# Fitting a minibinder to a fungal peroxiredoxin

Target, a putative peroxiredoxin from Agaricomycetes (possibly one domain of it): MAPTIKVGDIIPEATFSYIPYSPELESGLVCGTPIKLDIHKDWKGKKVVLFAVPGAFTPTCHVNHLPPYLEKYSEFKAKGVDIIAVIAGNDPFVMSGWGRFSGLKDKILTLSDTDAEWSKKHGLGNASAEQRTGRYAMILDDLKVQYIDIETARGVAVSGADAVLNKL

Starting design, an 83-residue minibinder: QLDRDERRRLFRRRLERAYRFAYSKVRRAANGNPDAEENAEFFYRILRSMLRYVDDDDPDDFEIQLEIMKEVGRRFIRALRRR

This is the structural model for those sequences.
Amino acid sequence: MAPTIKVGDIIPEATFSYIPYSPELESGLVCGTPIKLDIHKDWKGKKVVLFAVPGAFTPTCHVNHLPPYLEKYSEFKAKGVDIIAVIAGNDPFVMSGWGRFSGLKDKILTLSDTDAEWSKKHGLGNASAEQRTGRYAMILDDLKVQYIDIETARGVAVSGADAVLNKL
Amino acid sequence: QLDRDERRRLFRRRLERAYRFAYSKVRRAANGNPDAEENAEFFYRILRSMLRYVDDDDPDDFEIQLEIMKEVGRRFIRALRRR
Repeated sequence: MAPTIKVGDIIPEATFSYIPYSPELESGLVCGTPIKLDIHKDWKGKKVVLFAVPGAFTPTCHVNHLPPYLEKYSEFKAKGVDIIAVIAGNDPFVMSGWGRFSGLKDKILTLSDTDAEWSKKHGLGNASAEQRTGRYAMILDDLKVQYIDIETARGVAVSGADAVLNKL
Repeated sequence: QLDRDERRRLFRRRLERAYRFAYSKVRRAANGNPDAEENAEFFYRILRSMLRYVDDDDPDDFEIQLEIMKEVGRRFIRALRRR
């Protein structure tokens, strides 16, 4: 159950699914079609901030964890971050809906680690719930882990926007 | 801690009833339009996802969860009305 990924590692291979942002999603009449994101291919050469929440649309995730990343988006970009992504165990349609209702547009990717399969495999699952991720964040530089930490208590302390900005 | 699981079960039923009510309102607003009906099913998928986690979540957060659900429902109804 302990995390197996550490600073200095190349992040293990993962394929997440997501619905790419497009303006027609804002109409409420289009759901979009999921595609896959292979992080070793798509994030190669990139500086990436990845954070995980136990569930889209849930209280701490929706109110306290995601919004500061969007509010401070320009600060992340000023520090050279190419990609900000949030993952959760929800399906890609729910994750897309969460991005839409959170106003993320194309600034923050909403990726499905469906049923938290990848997170659980690497000790980043939720200790209290099957099929949910823990609450964690990573900084990647060309796939190499520069920062990783996981919350061990309720709340957002090591995985929030401010904590990650301070590590960049 | 006593009856914590019972609090979850009772609140789960309350949320499920609220979700069903909100869903029926969204379906009525879709009014048989095929694209709007598909989006109503998308809304239902979001509601079911919220309900799925209620058994694991802290009962102290349930009122916040209900407010999030209401906000989502209002936005769907607004989007489905004549535009």

The site has a largely nonpolar stretch formed by target F57, P59, F93, V94 and F101, with target L29 and C31 on a neighbouring loop. Its polar residues include target N90, D91, D115, R132 and R154. The binder meets it with helix 2, helix 3 and the loop between them.

Every structure and binding outcome here comes from prediction, and none has been measured. Each step mutates the template, the best design so far, which begins as the starting design. Residues belong to the binder unless marked as the target's.

## Helix 2 and its neighbours

Step 1 combines A36S, F42M and Y53E. A36 has no steady contact, F42 rests against target C31, G97 and R100, and Y53 lies against target G55, T58, N90 and R132, hydrogen bonding to target N90. The variant is predicted to bind worse and is set aside. S36 remains out of contact, M42 keeps only target C31, and E53 keeps only target R132, now through a salt bridge. R52 and D56 lose their salt bridges. One new charge pair probably cannot replace the surface two aromatic rings covered.

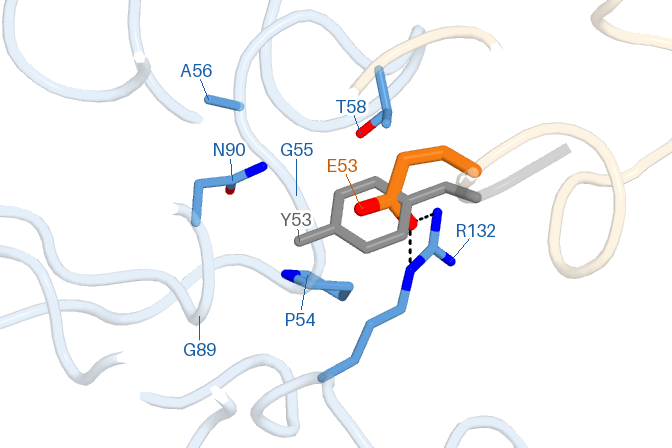
Y53E near target G55, T58, N90 and R132, with the old side chain gray, the new one orange and target residues blue. Dashes in these pictures mark polar contacts in a single prediction; a bond that most other predictions lack is treated as absent in the text.

Step 2 makes R45K alone. R45 forms a salt bridge with target D91 and leans on target F93. Predicted binding is worse, so arginine stays. K45 still meets target F93 but loses the bridge. Positive charge alone seems insufficient: arginine's longer reach and broad guanidinium group likely let it serve both partners.

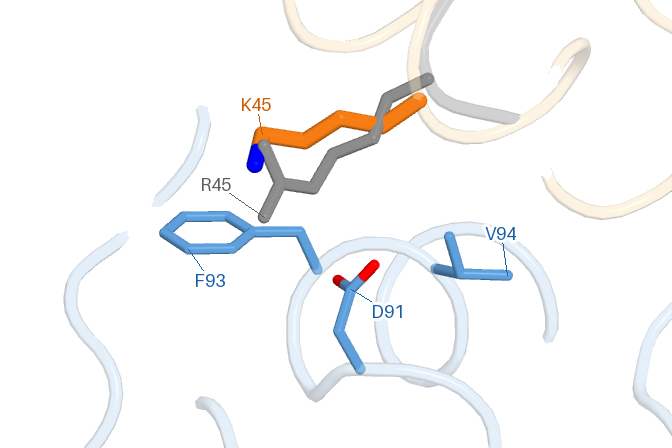
R45K beside target D91, F93 and V94.

Step 3 pairs R45H, at the same bridging arginine, with I68V, where isoleucine contacts target F57 and H62. This design is also predicted to bind worse and is dropped. H45 only grazes target V94. V68 keeps both partners, although Q65 loses its hydrogen bond to the backbone of target F57. The missing salt bridge is the likelier cause, given step 2.

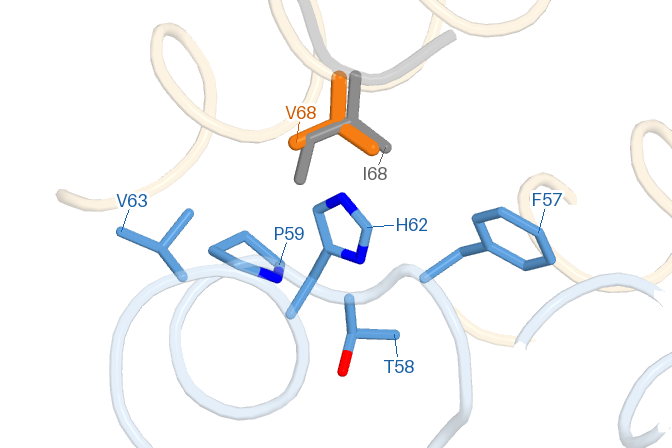
I68V beside target F57, P59 and H62.

Step 4 introduces S49F and L80F. S49 hydrogen bonds to target N90 and touches target V94, while L80 brushes target L29. The pair is predicted to bind far worse and is discarded. The model cannot place this binder reliably, leaving no contacts to read. A phenyl ring may not fit the serine's space and cannot supply its hydrogen bond, but L80F could also contribute.

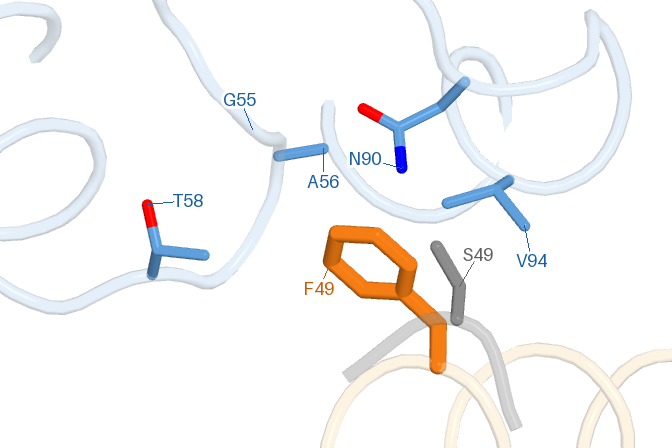
S49F among target G55, T58, N90 and V94.

## The connecting loop and the helices on either side

Step 5 makes N39A and D58T. N39 sits against target L29, and D58 forms a salt bridge with target R154. The result is predicted to bind better and becomes the template. A39 keeps its leucine contact, while the binder's T58 only skims target R154. E38 and Y53 gain hydrogen bonds to the backbones of target C31 and Q131, respectively, and D55 reaches target P59. Y53 gives up target T58 and its bond to target N90, and D56 loses its bridge. Alanine favors helices and suits a nonpolar neighbour, which may help, but neither mutation is isolated.

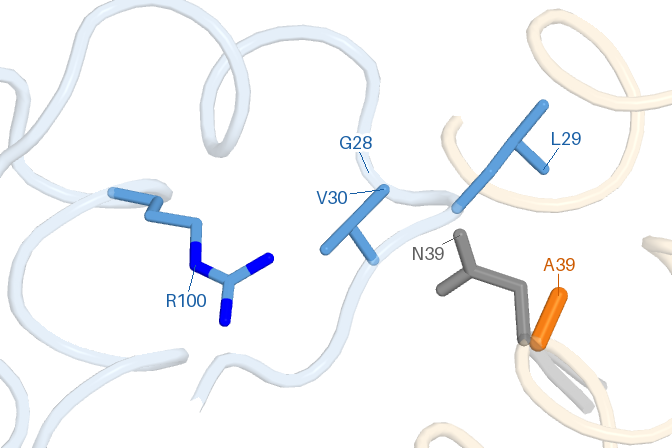
N39A near target G28, L29, V30 and R100.

Step 6 brings D57R, V72A and R83E. D57 lies against target R154, V72 against target F57 and F101, and R83 against target L29. The prediction is for far worse binding, and the template stands. R57 puts a positive charge close to target R154, A72 loses target F57, and E83 hardly reaches target L29. D55 also loses a bridge to target R132. Charge repulsion and thinner nonpolar packing are both plausible costs.

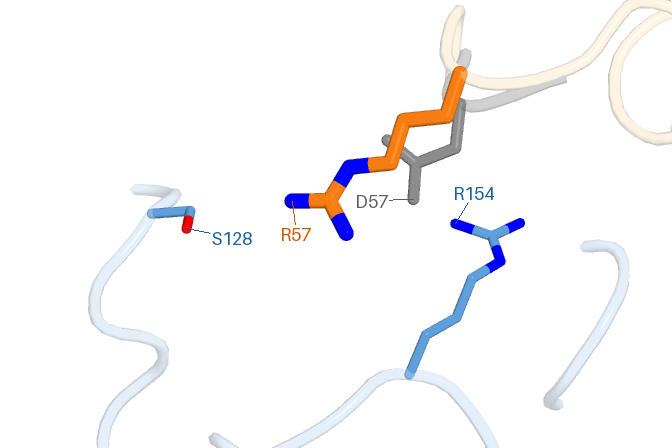
D57R near target S128 and R154.

Step 7 tries E38L, Y53L and V72G. E38 touches target V30 and C31, hydrogen bonding to the latter's backbone. Y53 lies against target G55, N90 and R132 and bonds to the backbones of target G89 and Q131, while V72 contacts target F57 and F101. Predicted to bind far worse, the variant is set aside. No dependable arrangement of the complex emerges. Leucine lacks tyrosine's ring and hydroxyl, and glycine removes a side chain while destabilizing a helix, so several causes are possible.

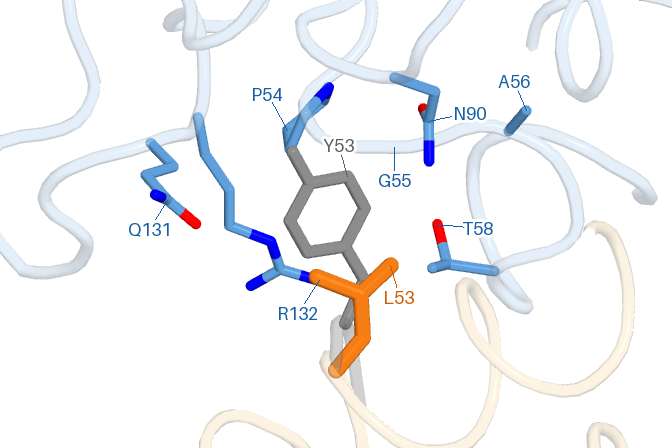
Y53L among target G55, N90, Q131 and R132.

Step 8 combines F42L, R45Q and D55M. F42 covers target C31, G97 and R100, R45 bridges to target D91, and D55 touches target P59 and bridges to target R132. This combination is predicted to bind worse and is not kept. L42 contacts target C31 and F93, but Q45 and M55 make only glancing contacts. Neither neutral side chain can form a salt bridge, and a new bridge from D61 to target R154 apparently does not compensate.

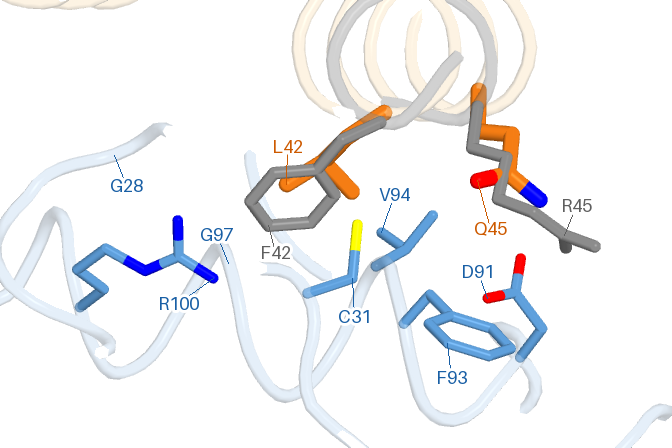
F42L and R45Q near target C31, D91, F93, G97 and R100.

Step 9 makes M50P and F76R. M50 rests on target F57, and in this template F76 only brushes target G28. Binding is predicted to be far worse, so both are dropped. R76 gains a hydrogen bond to the backbone of target G28, but P50 retains only faint contacts, E38 loses target C31, and F42 loses target G97. Proline lacks the amide hydrogen a helix needs, so distortion of helix 2 is a reasonable suspect.

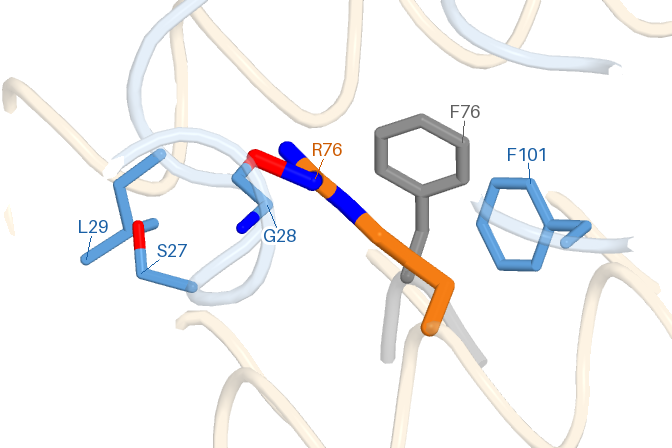
F76R near target G28, L29 and F101.

Step 10 introduces D56V, D57E and R75N. D56 has no steady contact, D57 touches target R154 without a salt bridge, and R75 lies on target F101. The design is predicted to bind better, and all three mutations enter the template. V56 stays clear of the target, N75 keeps target F101, and E57 now bridges to target R154. R52 and Y53 settle against target Q131 and V54 meets target T58, although E38 loses target C31 and F42 loses target G97. Glutamate's extra methylene plausibly brings its charge within reach, though the credit cannot be divided.

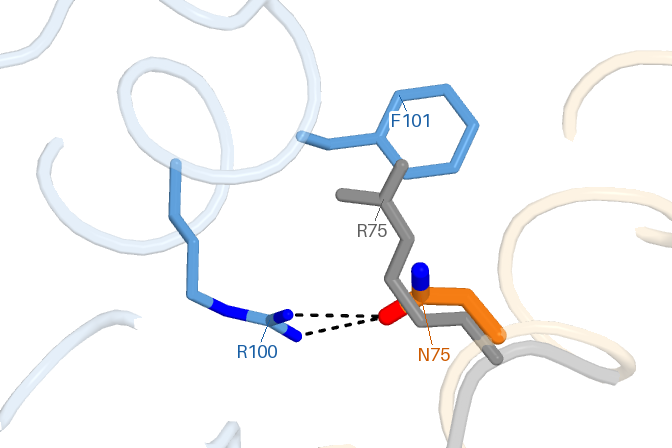
R75N beside target R100 and F101.

Step 11 pairs E57M with I68H. E57 holds the bridge to target R154, and I68 sits against target F57 and H62. The variant is predicted to bind far worse and is discarded. Its position on the target is too uncertain to interpret. Losing the charge pair could be responsible, as could placing a polar ring against the target's phenylalanine.

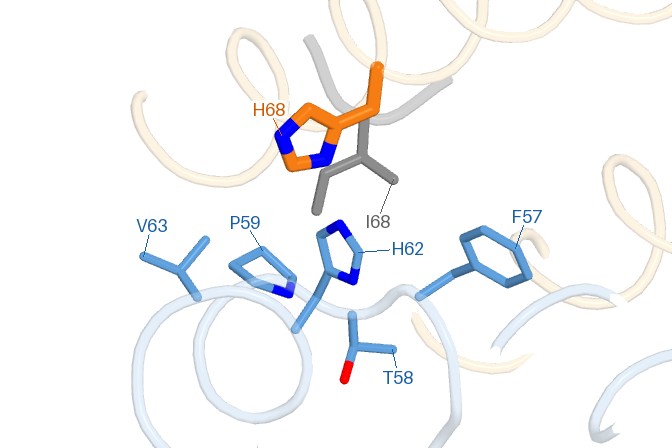
I68H beside target F57, P59 and H62.

## The edges of the site and helix 3

Step 12 makes R52K and R83F. R52 bridges to target D115 and meets target Q131, including through a backbone hydrogen bond, while R83 now has no steady contact. The pair is predicted to bind about as well as the template, which is retained. K52 keeps the bridge and the contact with target Q131 but not the hydrogen bond, and F83 reaches target L29. Lysine seems able to pair here as it could not at position 45, though a gain and a loss may be cancelling.

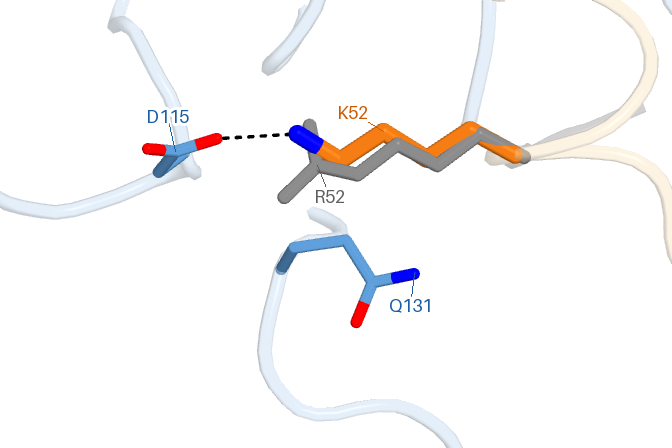
R52K beside target D115 and Q131.

Step 13 is L80I alone, at a leucine that only grazes target L29. The mutant is predicted to bind better and becomes the template. I80 makes much the same light contact, so the contacts do not explain the gain.

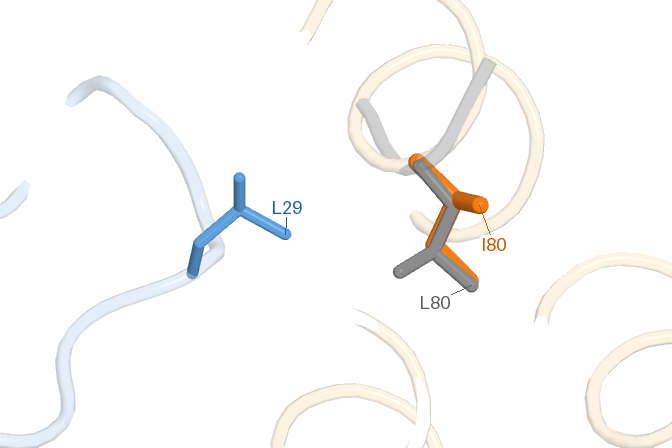
L80I near target L29.

Step 14 tests E38Q, at a glutamate that now has no steady contact. Predicted binding is essentially unchanged, and glutamate stays. Q38 just brushes target L29, suggesting that the charge here matters little in this template.

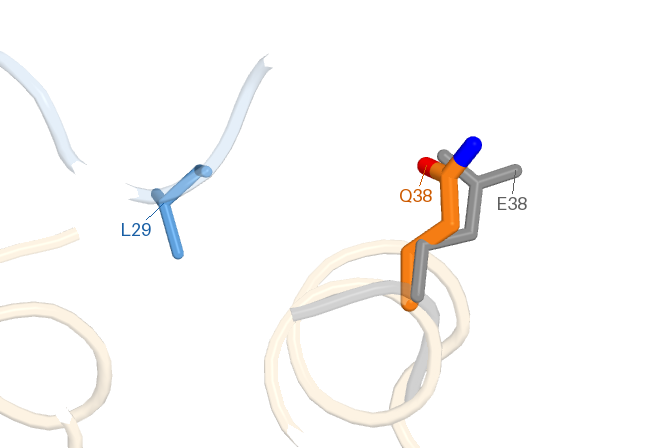
E38Q near target L29.

Step 15 changes the valine that contacts target F57 and F101, with V72M. It is predicted to bind worse, so valine remains. M72 touches both rings, but contacts shift elsewhere. F42 gains target R100 and I46 gains target V94, while Y53 trades a hydrogen bond to target D115 for one to the backbone of target Q131, and V54 leaves target T58. The longer side chain may nudge the binder out of position. With the alanine and glycine variants, this suggests a space suited to valine's size.

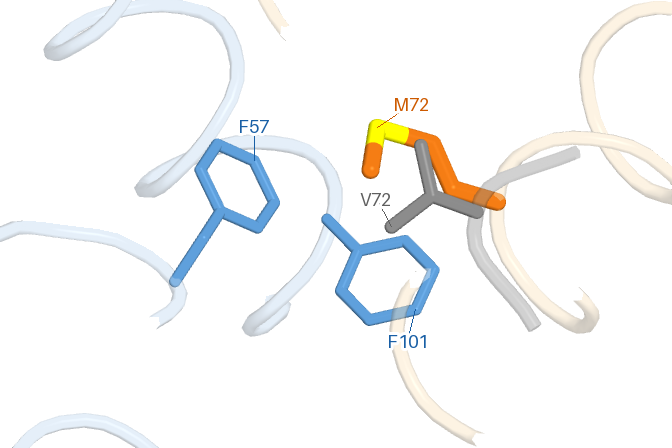
V72M beside target F57 and F101.

Step 16 combines I64F, A79I and I80E. I64 rests on target P59, A79 skims target S27, G28 and L29, and I80 brushes target L29. The trio is predicted to bind far worse and is set aside. F64 keeps the proline contact, I79 sits more firmly against target G28 and L29, and E80 has no steady contact. These changes do not readily explain so large a drop, though added bulk or a charge at a nonpolar position might.

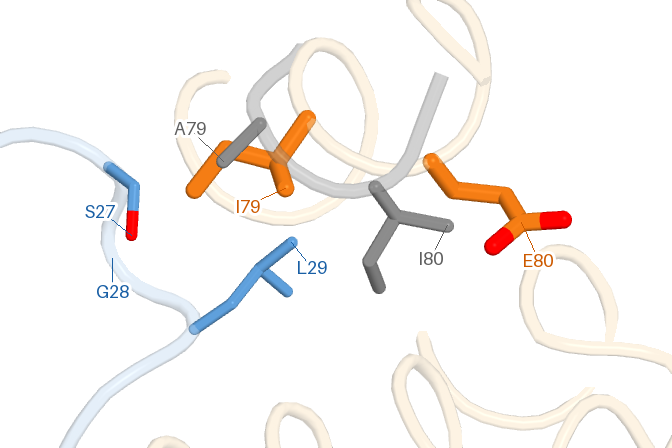
A79I and I80E near target S27, G28 and L29.

Step 17 makes E57Y, replacing the glutamate that bridges to target R154. Far worse binding is predicted, and the template is kept. Y57 lies against target P59 instead, R52 loses target Q131, and Y53 loses its bond to the backbone of target G89. This single mutation, together with the arginine and methionine variants, suggests that an acid here helps anchor the loop and its neighbours.

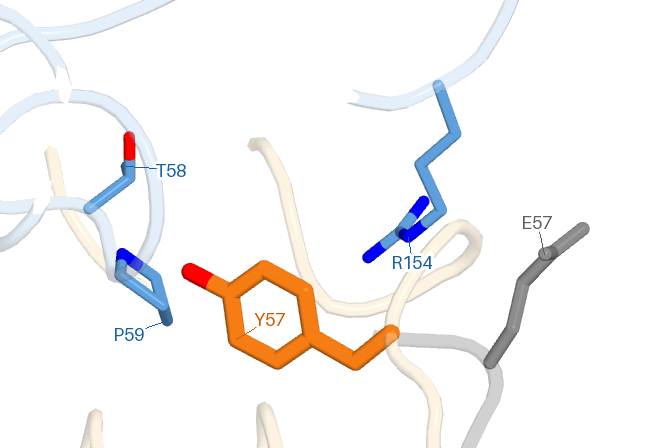
E57Y near target T58, P59 and R154.

## The whole interface

The best design carries N39A, D56V, D57E, D58T, R75N and L80I. It is predicted to bind far better than the starting design, and its interface is modelled with confidence.

Final design: QLDRDERRRLFRRRLERAYRFAYSKVRRAANGNPDAEEAAEFFYRILRSMLRYVDVETPDDFEIQLEIMKEVGRNFIRAIRRR

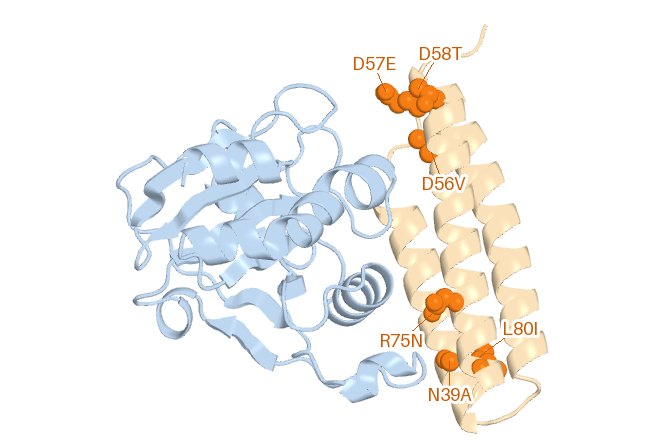
The final complex, with the target pale blue, the binder pale orange and side chains that differ from the start shown as orange spheres.

The predictions favor nonpolar side chains around target F57, supplied by I46, M50, I68 and V72, with Q65 hydrogen bonding to its backbone. I64 covers target P59, while V72, N75 and F76 meet target F101. Valine is preferred to methionine at 72, and isoleucine to leucine at 80. On helix 2, the favored designs keep aromatic F42 by target C31, small polar S49 by target N90, and the ring and hydroxyl of Y53, although those positions were changed only alongside others.

Around this core, the predictions favor matched charges: arginine at 45 for target D91, a basic residue at 52 for target D115, and acids at 57 and 61 for target R154. The clearest things to avoid are replacing R45, even with lysine, and giving up the acid at 57. Designs with bulk at 49, proline at 50, histidine at 68 or a very small residue at 72 are also predicted to bind far worse, though each carried other mutations.